# Fitting a minibinder to UPF0234 protein FBF37_01785

The site on UPF0234 protein FBF37_01785 sets two phenylalanine rings among charged and polar side chains. A binder must cover those greasy rings without stranding nearby polar groups, which need partners once water is displaced. Every structure and binding effect here is a prediction, and none of these binders has been made or tested.

Target sequence: MAQFSFDIESTFNKPEMNNVHQLVVREIANRFDFKGTPADVEWLPDKKGFKVIGADEFQVQSIIDMIGRQLAKRNMTSKVLDLGGAHNAANMRAWQDVPFKDGLSQENAKKITKLLKEAHPKVKTQIQGDSVRCTSNSKDELQSVMATLNQADFDFPLSFGNYR

Starting 70-residue minibinder: SKEKMTKETNEELKKVLERLKKKIEKEKDPKLRDDYQIIYDLAARYLKKGKASEKQAEAAIKIIEKIEKQ

The predicted pose of the binder on its target:
């Protein structure tokens, strides 16, 4: 009896983030409205996200928009950016930490398994660290799972791999 | 997702955006015109989405008013 499987992952091209950072810093340097302001994009200490800095929340949002545009030019989803962080302001500065969504969080993995339990109850799902494995004796059913997931419009990057 | 924009701030944002639009139309420097357009587009989204906070709208208004003084 044949069993088929694939993995659900949340991945992105990490090296391209270096290019995104450099291009955004260059765009900041070329905008008249950022001159004389603290506007900047720094790497978070763990290098797994950005710290976005401006004179006010409008500048912070402007820079997040620049990051999104650079991601789009590289065919990368802006869903990689965790924008849920606090909006901070002090001493004529505003900033926001923007971690990258790398790998499925426990929360997002559970969102996937909950959806699939309702939509595809015969498909076995297993949370495996930062991914979810789907298993079935039907390849057609696994194709339907992928279609369901693509239509769900999650707020994190979604990719499929490790077909067996 | 807290302090929603007041009606008074919403109307002020609309007024400053209209003035910025006219400034863009008169601007001869293509680099400045492009920069003003970027600012316009971002601030205009605050009106369309209805998600902007009072503070975000006030920051946009201040930046647009600063542009008008130049």

The binder presents its second and third helices. Its Leu32, Asp35, Tyr36 and Ile67 gather around target Phe32, while its Leu42, Ala43, Tyr46, Ala60 and Ile63 meet target Phe58. Binder Ile39 touches both rings. Each step is built on and compared with the current lead, the best design so far.

## Step 1: K4L

The predicted effect of K4L is neutral. Neither lysine nor leucine at this binder loop position keeps steady contact with the target, so losing the charge has little to disturb. The starting design remains the current lead.

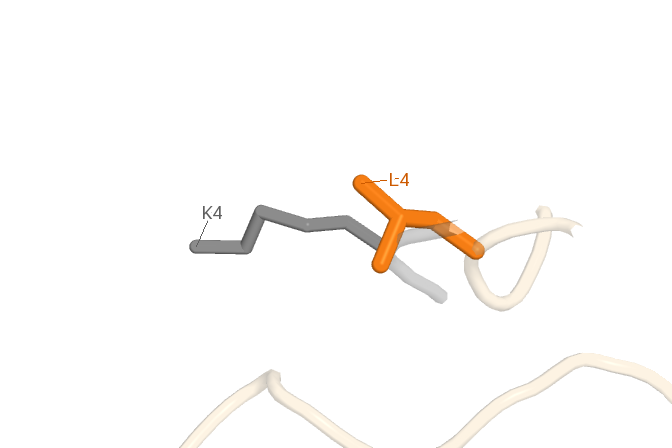
K4L has no target residue near enough to draw; close-ups show old side chains in gray, new ones in orange and target residues in blue. Throughout, dashed lines are the polar contacts of just the one model drawn; the discussion ignores those that don't recur across predictions.

## Step 2: A43F

A43F is predicted to diminish binding sharply. Binder Ala43 rests against target Phe58 from helix 2, and with phenylalanine there the model finds no reliable docking arrangement. A space that suits a methyl group probably cannot hold a ring. Ala43 stays.

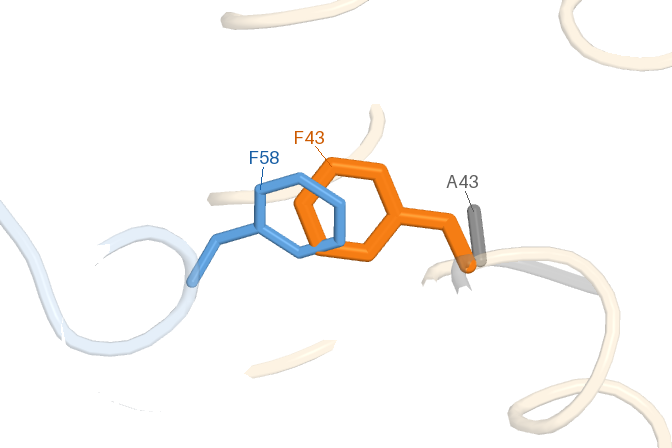
A43F, laid onto the earlier pose, beside target Phe58.

## Step 3: A60G

With A60G, the binder is about as likely to bind, by the model. Its Ala60 in helix 3 leans on target Phe58, whereas glycine only grazes the ring. That methyl group seems dispensable, but the current lead is unchanged.

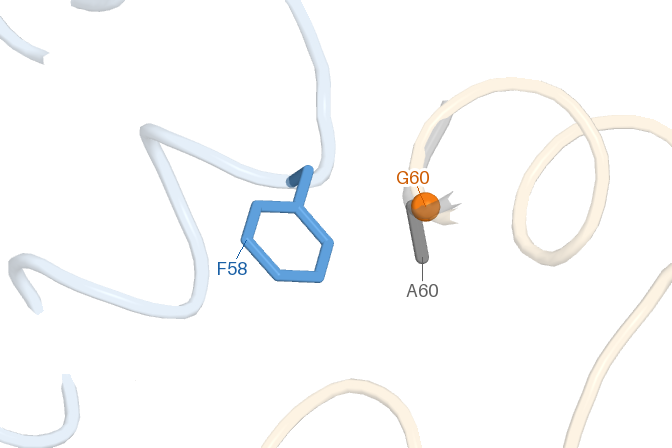
A60G beside target Phe58.

## Step 4: Y36W, I39V, R45Y and I67Q

Together, Y36W, I39V, R45Y and I67Q have a strongly negative predicted effect. Binder Tyr36, Ile39 and Ile67 all cover target Phe32, and binder Arg45 forms a salt bridge with target Asp65. The variant reshapes that cover, removes the charge pair and cannot be placed with confidence. It is discarded, with no single swap identifiable as the cause.

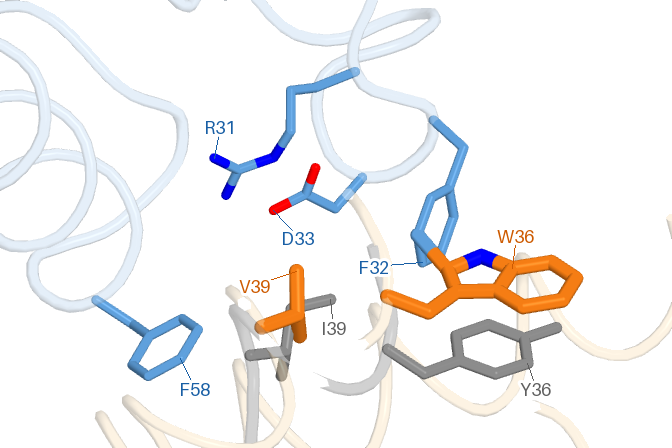
I39V and Y36W with target Arg31, Phe32, Asp33 and Phe58.

## Step 5: Q70E

Q70E leaves predicted binding essentially unchanged. The binder's terminal Gln70 only brushes target Phe32, and glutamate makes no lasting contact. So marginal a contact apparently matters little, and the swap is not kept.

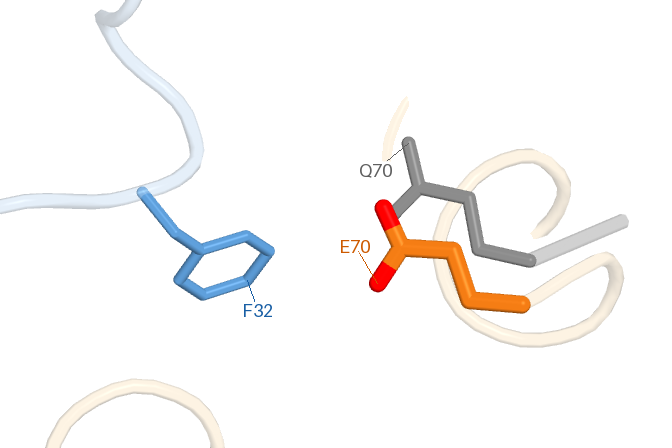
Q70E near target Phe32.

## Step 6: K31T, L32W, D35Y and L42I

Combining K31T, L32W, D35Y and L42I makes the binder far less likely to bind, by the model. Originally, its Lys31 hydrogen-bonds to the backbone of target Asn30, its Leu32 and Asp35 flank target Phe32, and its Leu42 lies against target Phe58, Gln61 and Ser62. No dependable pose survives. Crowding by two new aromatic side chains is plausible but cannot be separated from the other changes. All are dropped.

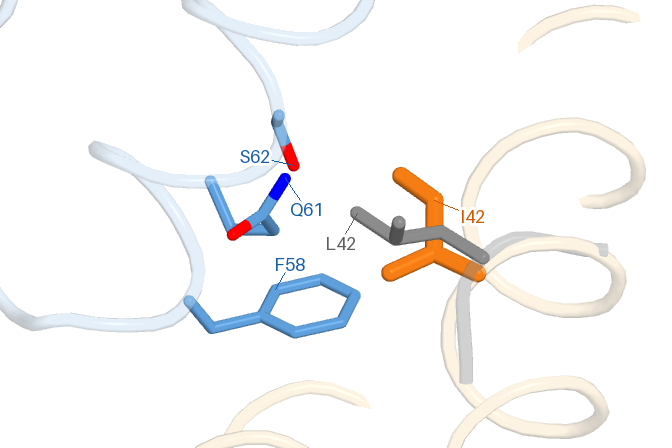
L42I, laid onto the earlier pose, with target Phe58, Gln61 and Ser62.

## Step 7: D35A, I38V, R45L and Q56E

The set D35A, I38V, R45L and Q56E is predicted to diminish binding greatly. It trims binder Asp35 and Ile38 near target Arg31, removes Arg45's bridge to target Asp65, and puts an acid where binder Gln56 meets target Glu57. Lost attraction and new repulsion could both contribute, though the uncertain pose prevents a firm reading. The current lead stands.

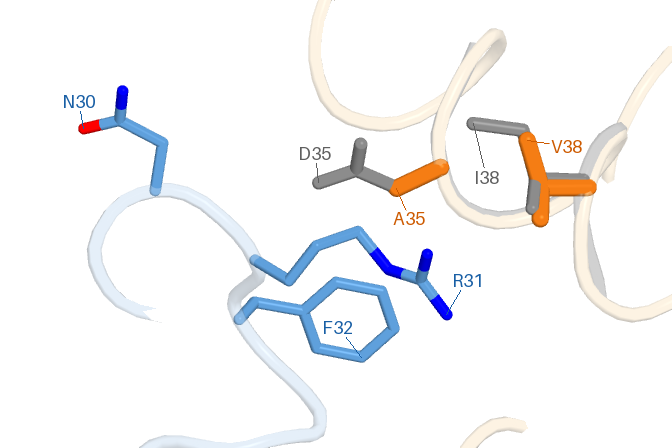
D35A and I38V, laid onto the earlier pose, with target Asn30, Arg31 and Phe32.

## Step 8: Y46F

The predicted effect of Y46F is positive. Binder Tyr46 in helix 2 contacts target Phe58; phenylalanine keeps that contact and adds target Gln61. Binder Ser53 also gains a hydrogen bond to target Glu57. Removing the hydroxyl may let the ring settle closer without burying a polar group. This becomes the current lead.

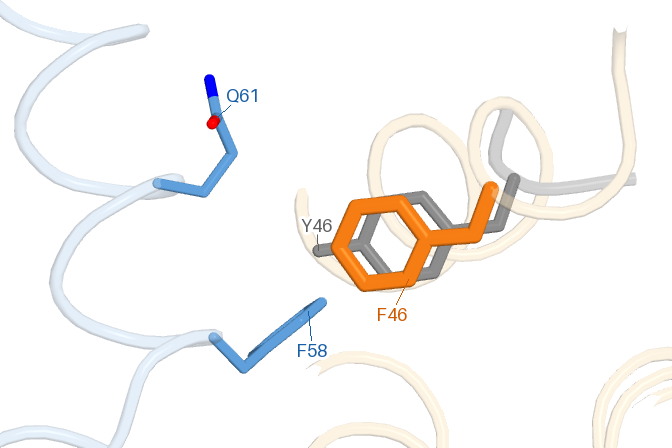
Y46F with target Phe58 and Gln61.

## Step 9: I38H

I38H is predicted to boost binding. Binder Ile38, on helix 2, only skims target Arg31 and Arg69, but histidine sits against Arg69. Its flat, polar ring may suit arginine's planar head better than a branched hydrocarbon does. His38 joins Phe46 in the current lead.

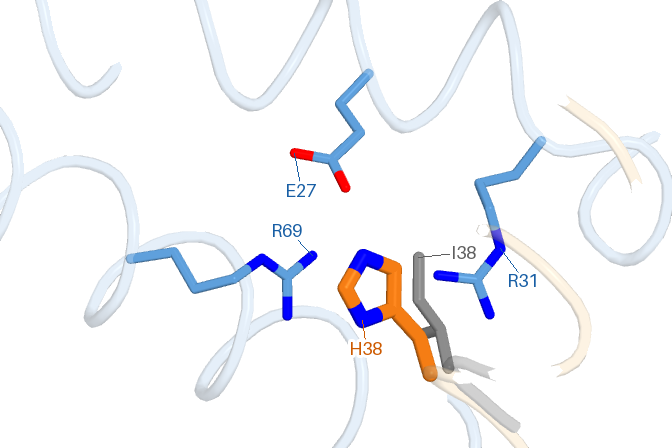
I38H with target Glu27, Arg31 and Arg69.

## Step 10: K31Q, D35Y, S53Y and I63V

With K31Q, D35Y, S53Y and I63V, the design is much less likely to bind, by the model. The swaps alter binder contacts with target Asn30, Arg31 and Phe32 at one end and target Glu57 and Phe58 at the other, and no convincing pose emerges. Binder Asp35 has again changed within an unfavorable group, which is suggestive but does not isolate it. Nothing carries forward.

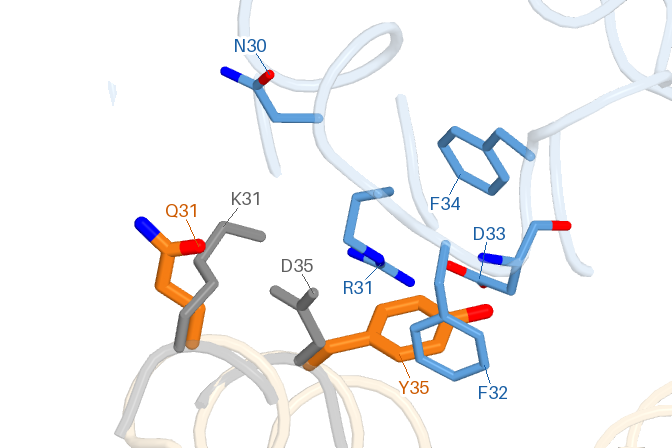
D35Y and K31Q, laid onto the earlier pose, with target Asn30, Arg31, Phe32, Asp33 and Phe34.

## Step 11: K2N, L47V, K55R and A60G

K2N, L47V, K55R and A60G jointly have a positive predicted effect. Binder Lys55 in helix 3 has no steady partner, whereas arginine lies against target Glu57 and forms a salt bridge. Binder positions 2 and 47 remain out of contact, Gly60 eases off target Phe58, and Phe46 picks up target Gln61 again. The bridge is an appealing explanation, but K55R is never tried alone. All four enter the current lead.

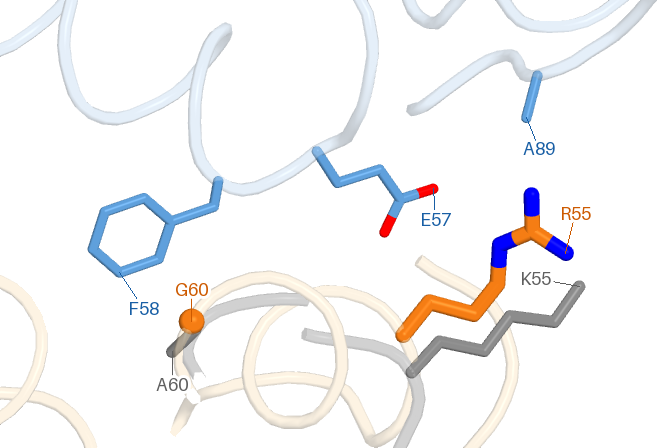
K55R and A60G with target Glu57, Phe58 and Ala89.

## Step 12: A43S

A43S makes the binder less likely to bind, by the model. Its Ala43 sits against target Phe58, which serine scarcely reaches. Taken with A43F, this suggests that the position needs to be both small and nonpolar. Alanine is retained.

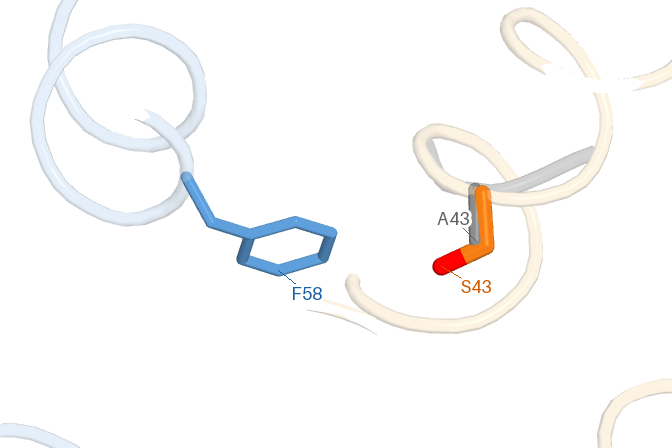
A43S beside target Phe58.

## Step 13: E54Q

For E54Q, the predicted effect is negligible. Neither side chain at this spot in binder helix 3 engages the target steadily. Binder Phe46 loses its contact with target Gln61, hinting that this contact is not decisive alone. The current lead keeps Glu54.

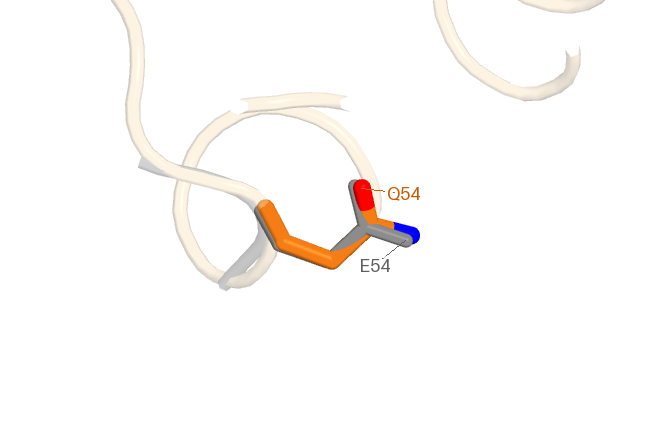
E54Q, with no target residue near enough to draw.

## Step 14: K31Y

K31Y is predicted to diminish binding. Binder Lys31 in helix 2 hydrogen-bonds to the backbone of target Asn30, while tyrosine finds no stable partner. Lysine's flexible chain probably delivers a donor where a rigid ring cannot, and it stays.

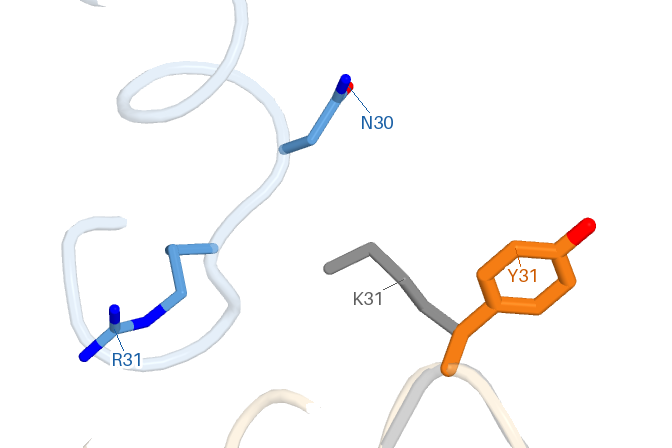
K31Y with target Asn30 and Arg31.

## Step 15: S53T

By the model, S53T leaves the binder no more or less likely to bind. Serine and threonine both offer a hydroxyl from this binder loop, and both hydrogen-bond to target Glu57. An added contact between binder Ala59 and target Phe58 brings no evident benefit. Ser53 remains.

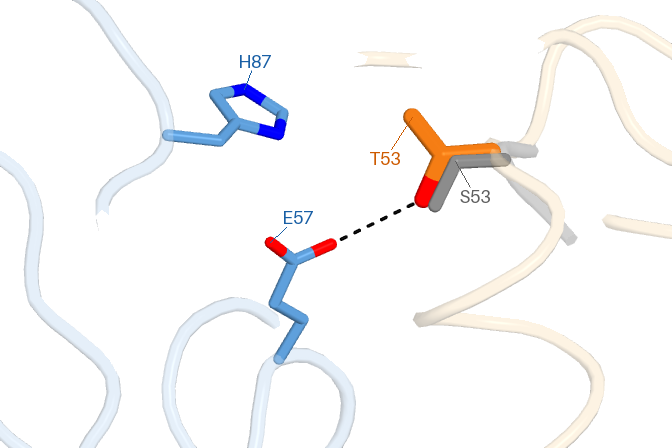
S53T with target Glu57 and His87.

## Step 16: A59V

A59V has a negative predicted effect. Binder Ala59 in helix 3 touches target Asp56, and valine also reaches target Phe58. However, binder Arg55 loses its packing and salt bridge with target Glu57, and binder Phe46 leaves target Gln61. The extra bulk may nudge the helix aside, costing more than it gains. The swap is rejected.

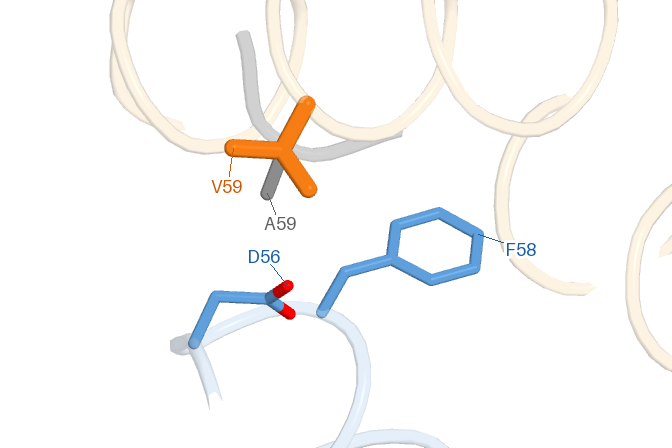
A59V with target Asp56 and Phe58.

## Step 17: I39N

I39N is predicted to diminish binding severely. Binder Ile39 spans target Phe32, Asp33 and Phe58; asparagine offers only a hydrogen bond to Asp33. Binder His38 gains hydrogen bonds to target Ser62, but binder Phe46, Ser53 and Arg55 each lose a contact. New polar bonds apparently cannot replace the hydrocarbon between the two rings. Ile39 stays.

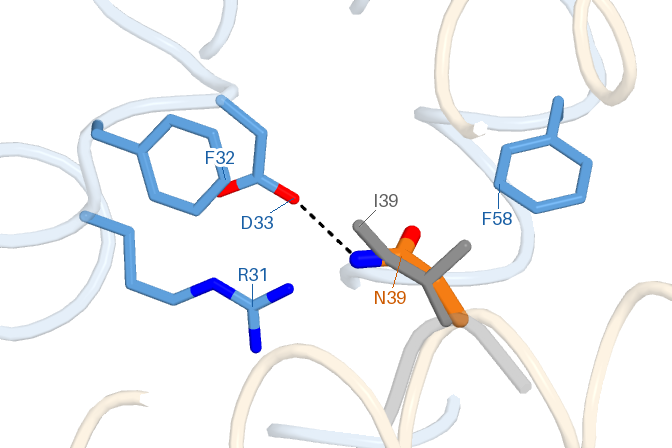
I39N with target Arg31, Phe32, Asp33 and Phe58.

## Step 18: A59G

A59G makes little difference to predicted binding. Binder Ala59 contacts target Asp56, while glycine comes only lightly against Asp56 and Phe58. Considered beside A59V, this suggests that leaving room matters more than making the contact. The current lead is unchanged.

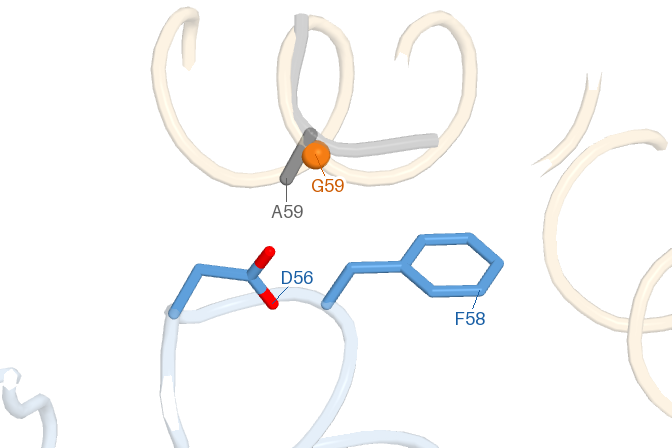
A59G with target Asp56 and Phe58.

## The resulting design

The best design comes from step 11 and carries K2N, I38H, Y46F, L47V, K55R and A60G. By the model, it is far more likely to bind than the starting design, and its interface is confidently predicted.

Final sequence: SNEKMTKETNEELKKVLERLKKKIEKEKDPKLRDDYQHIYDLAARFVKKGKASERQAEAGIKIIEKIEKQ

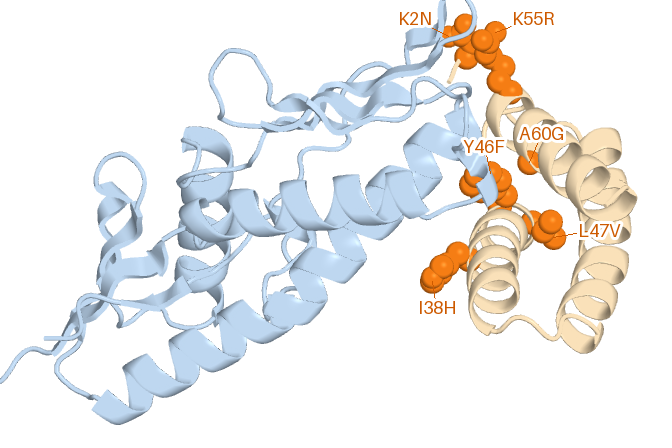
The final complex, with the target in pale blue, the binder in pale orange and side chains that differ from the start as orange spheres.

## What this target wants from a binder

The predictions favor close nonpolar cover over target Phe32 and Phe58. On the binder, that means a hydrophobic Ile39 between the rings, a small nonpolar Ala43, and phenylalanine over tyrosine at position 46. Binder Leu32, Asp35, Tyr36, Leu42, Ile63 and Ile67 complete the cover, though none is varied alone.

Around the edge, the predictions favor binder Lys31 for the backbone of target Asn30, His38 against target Arg69, and serine or threonine at 53 for target Glu57. Binder Arg45 and Arg55 supply positive charges for target Asp65 and Glu57, respectively, with their individual worth untested.

They argue against polarity at binder positions 39 and 43, bulk at 43 and 59, and tyrosine at 31. Glycine is tolerated at 59 and 60, and the single swaps away from the interface change little. Replacing four interface residues at once is predicted to be costly each time it is tried.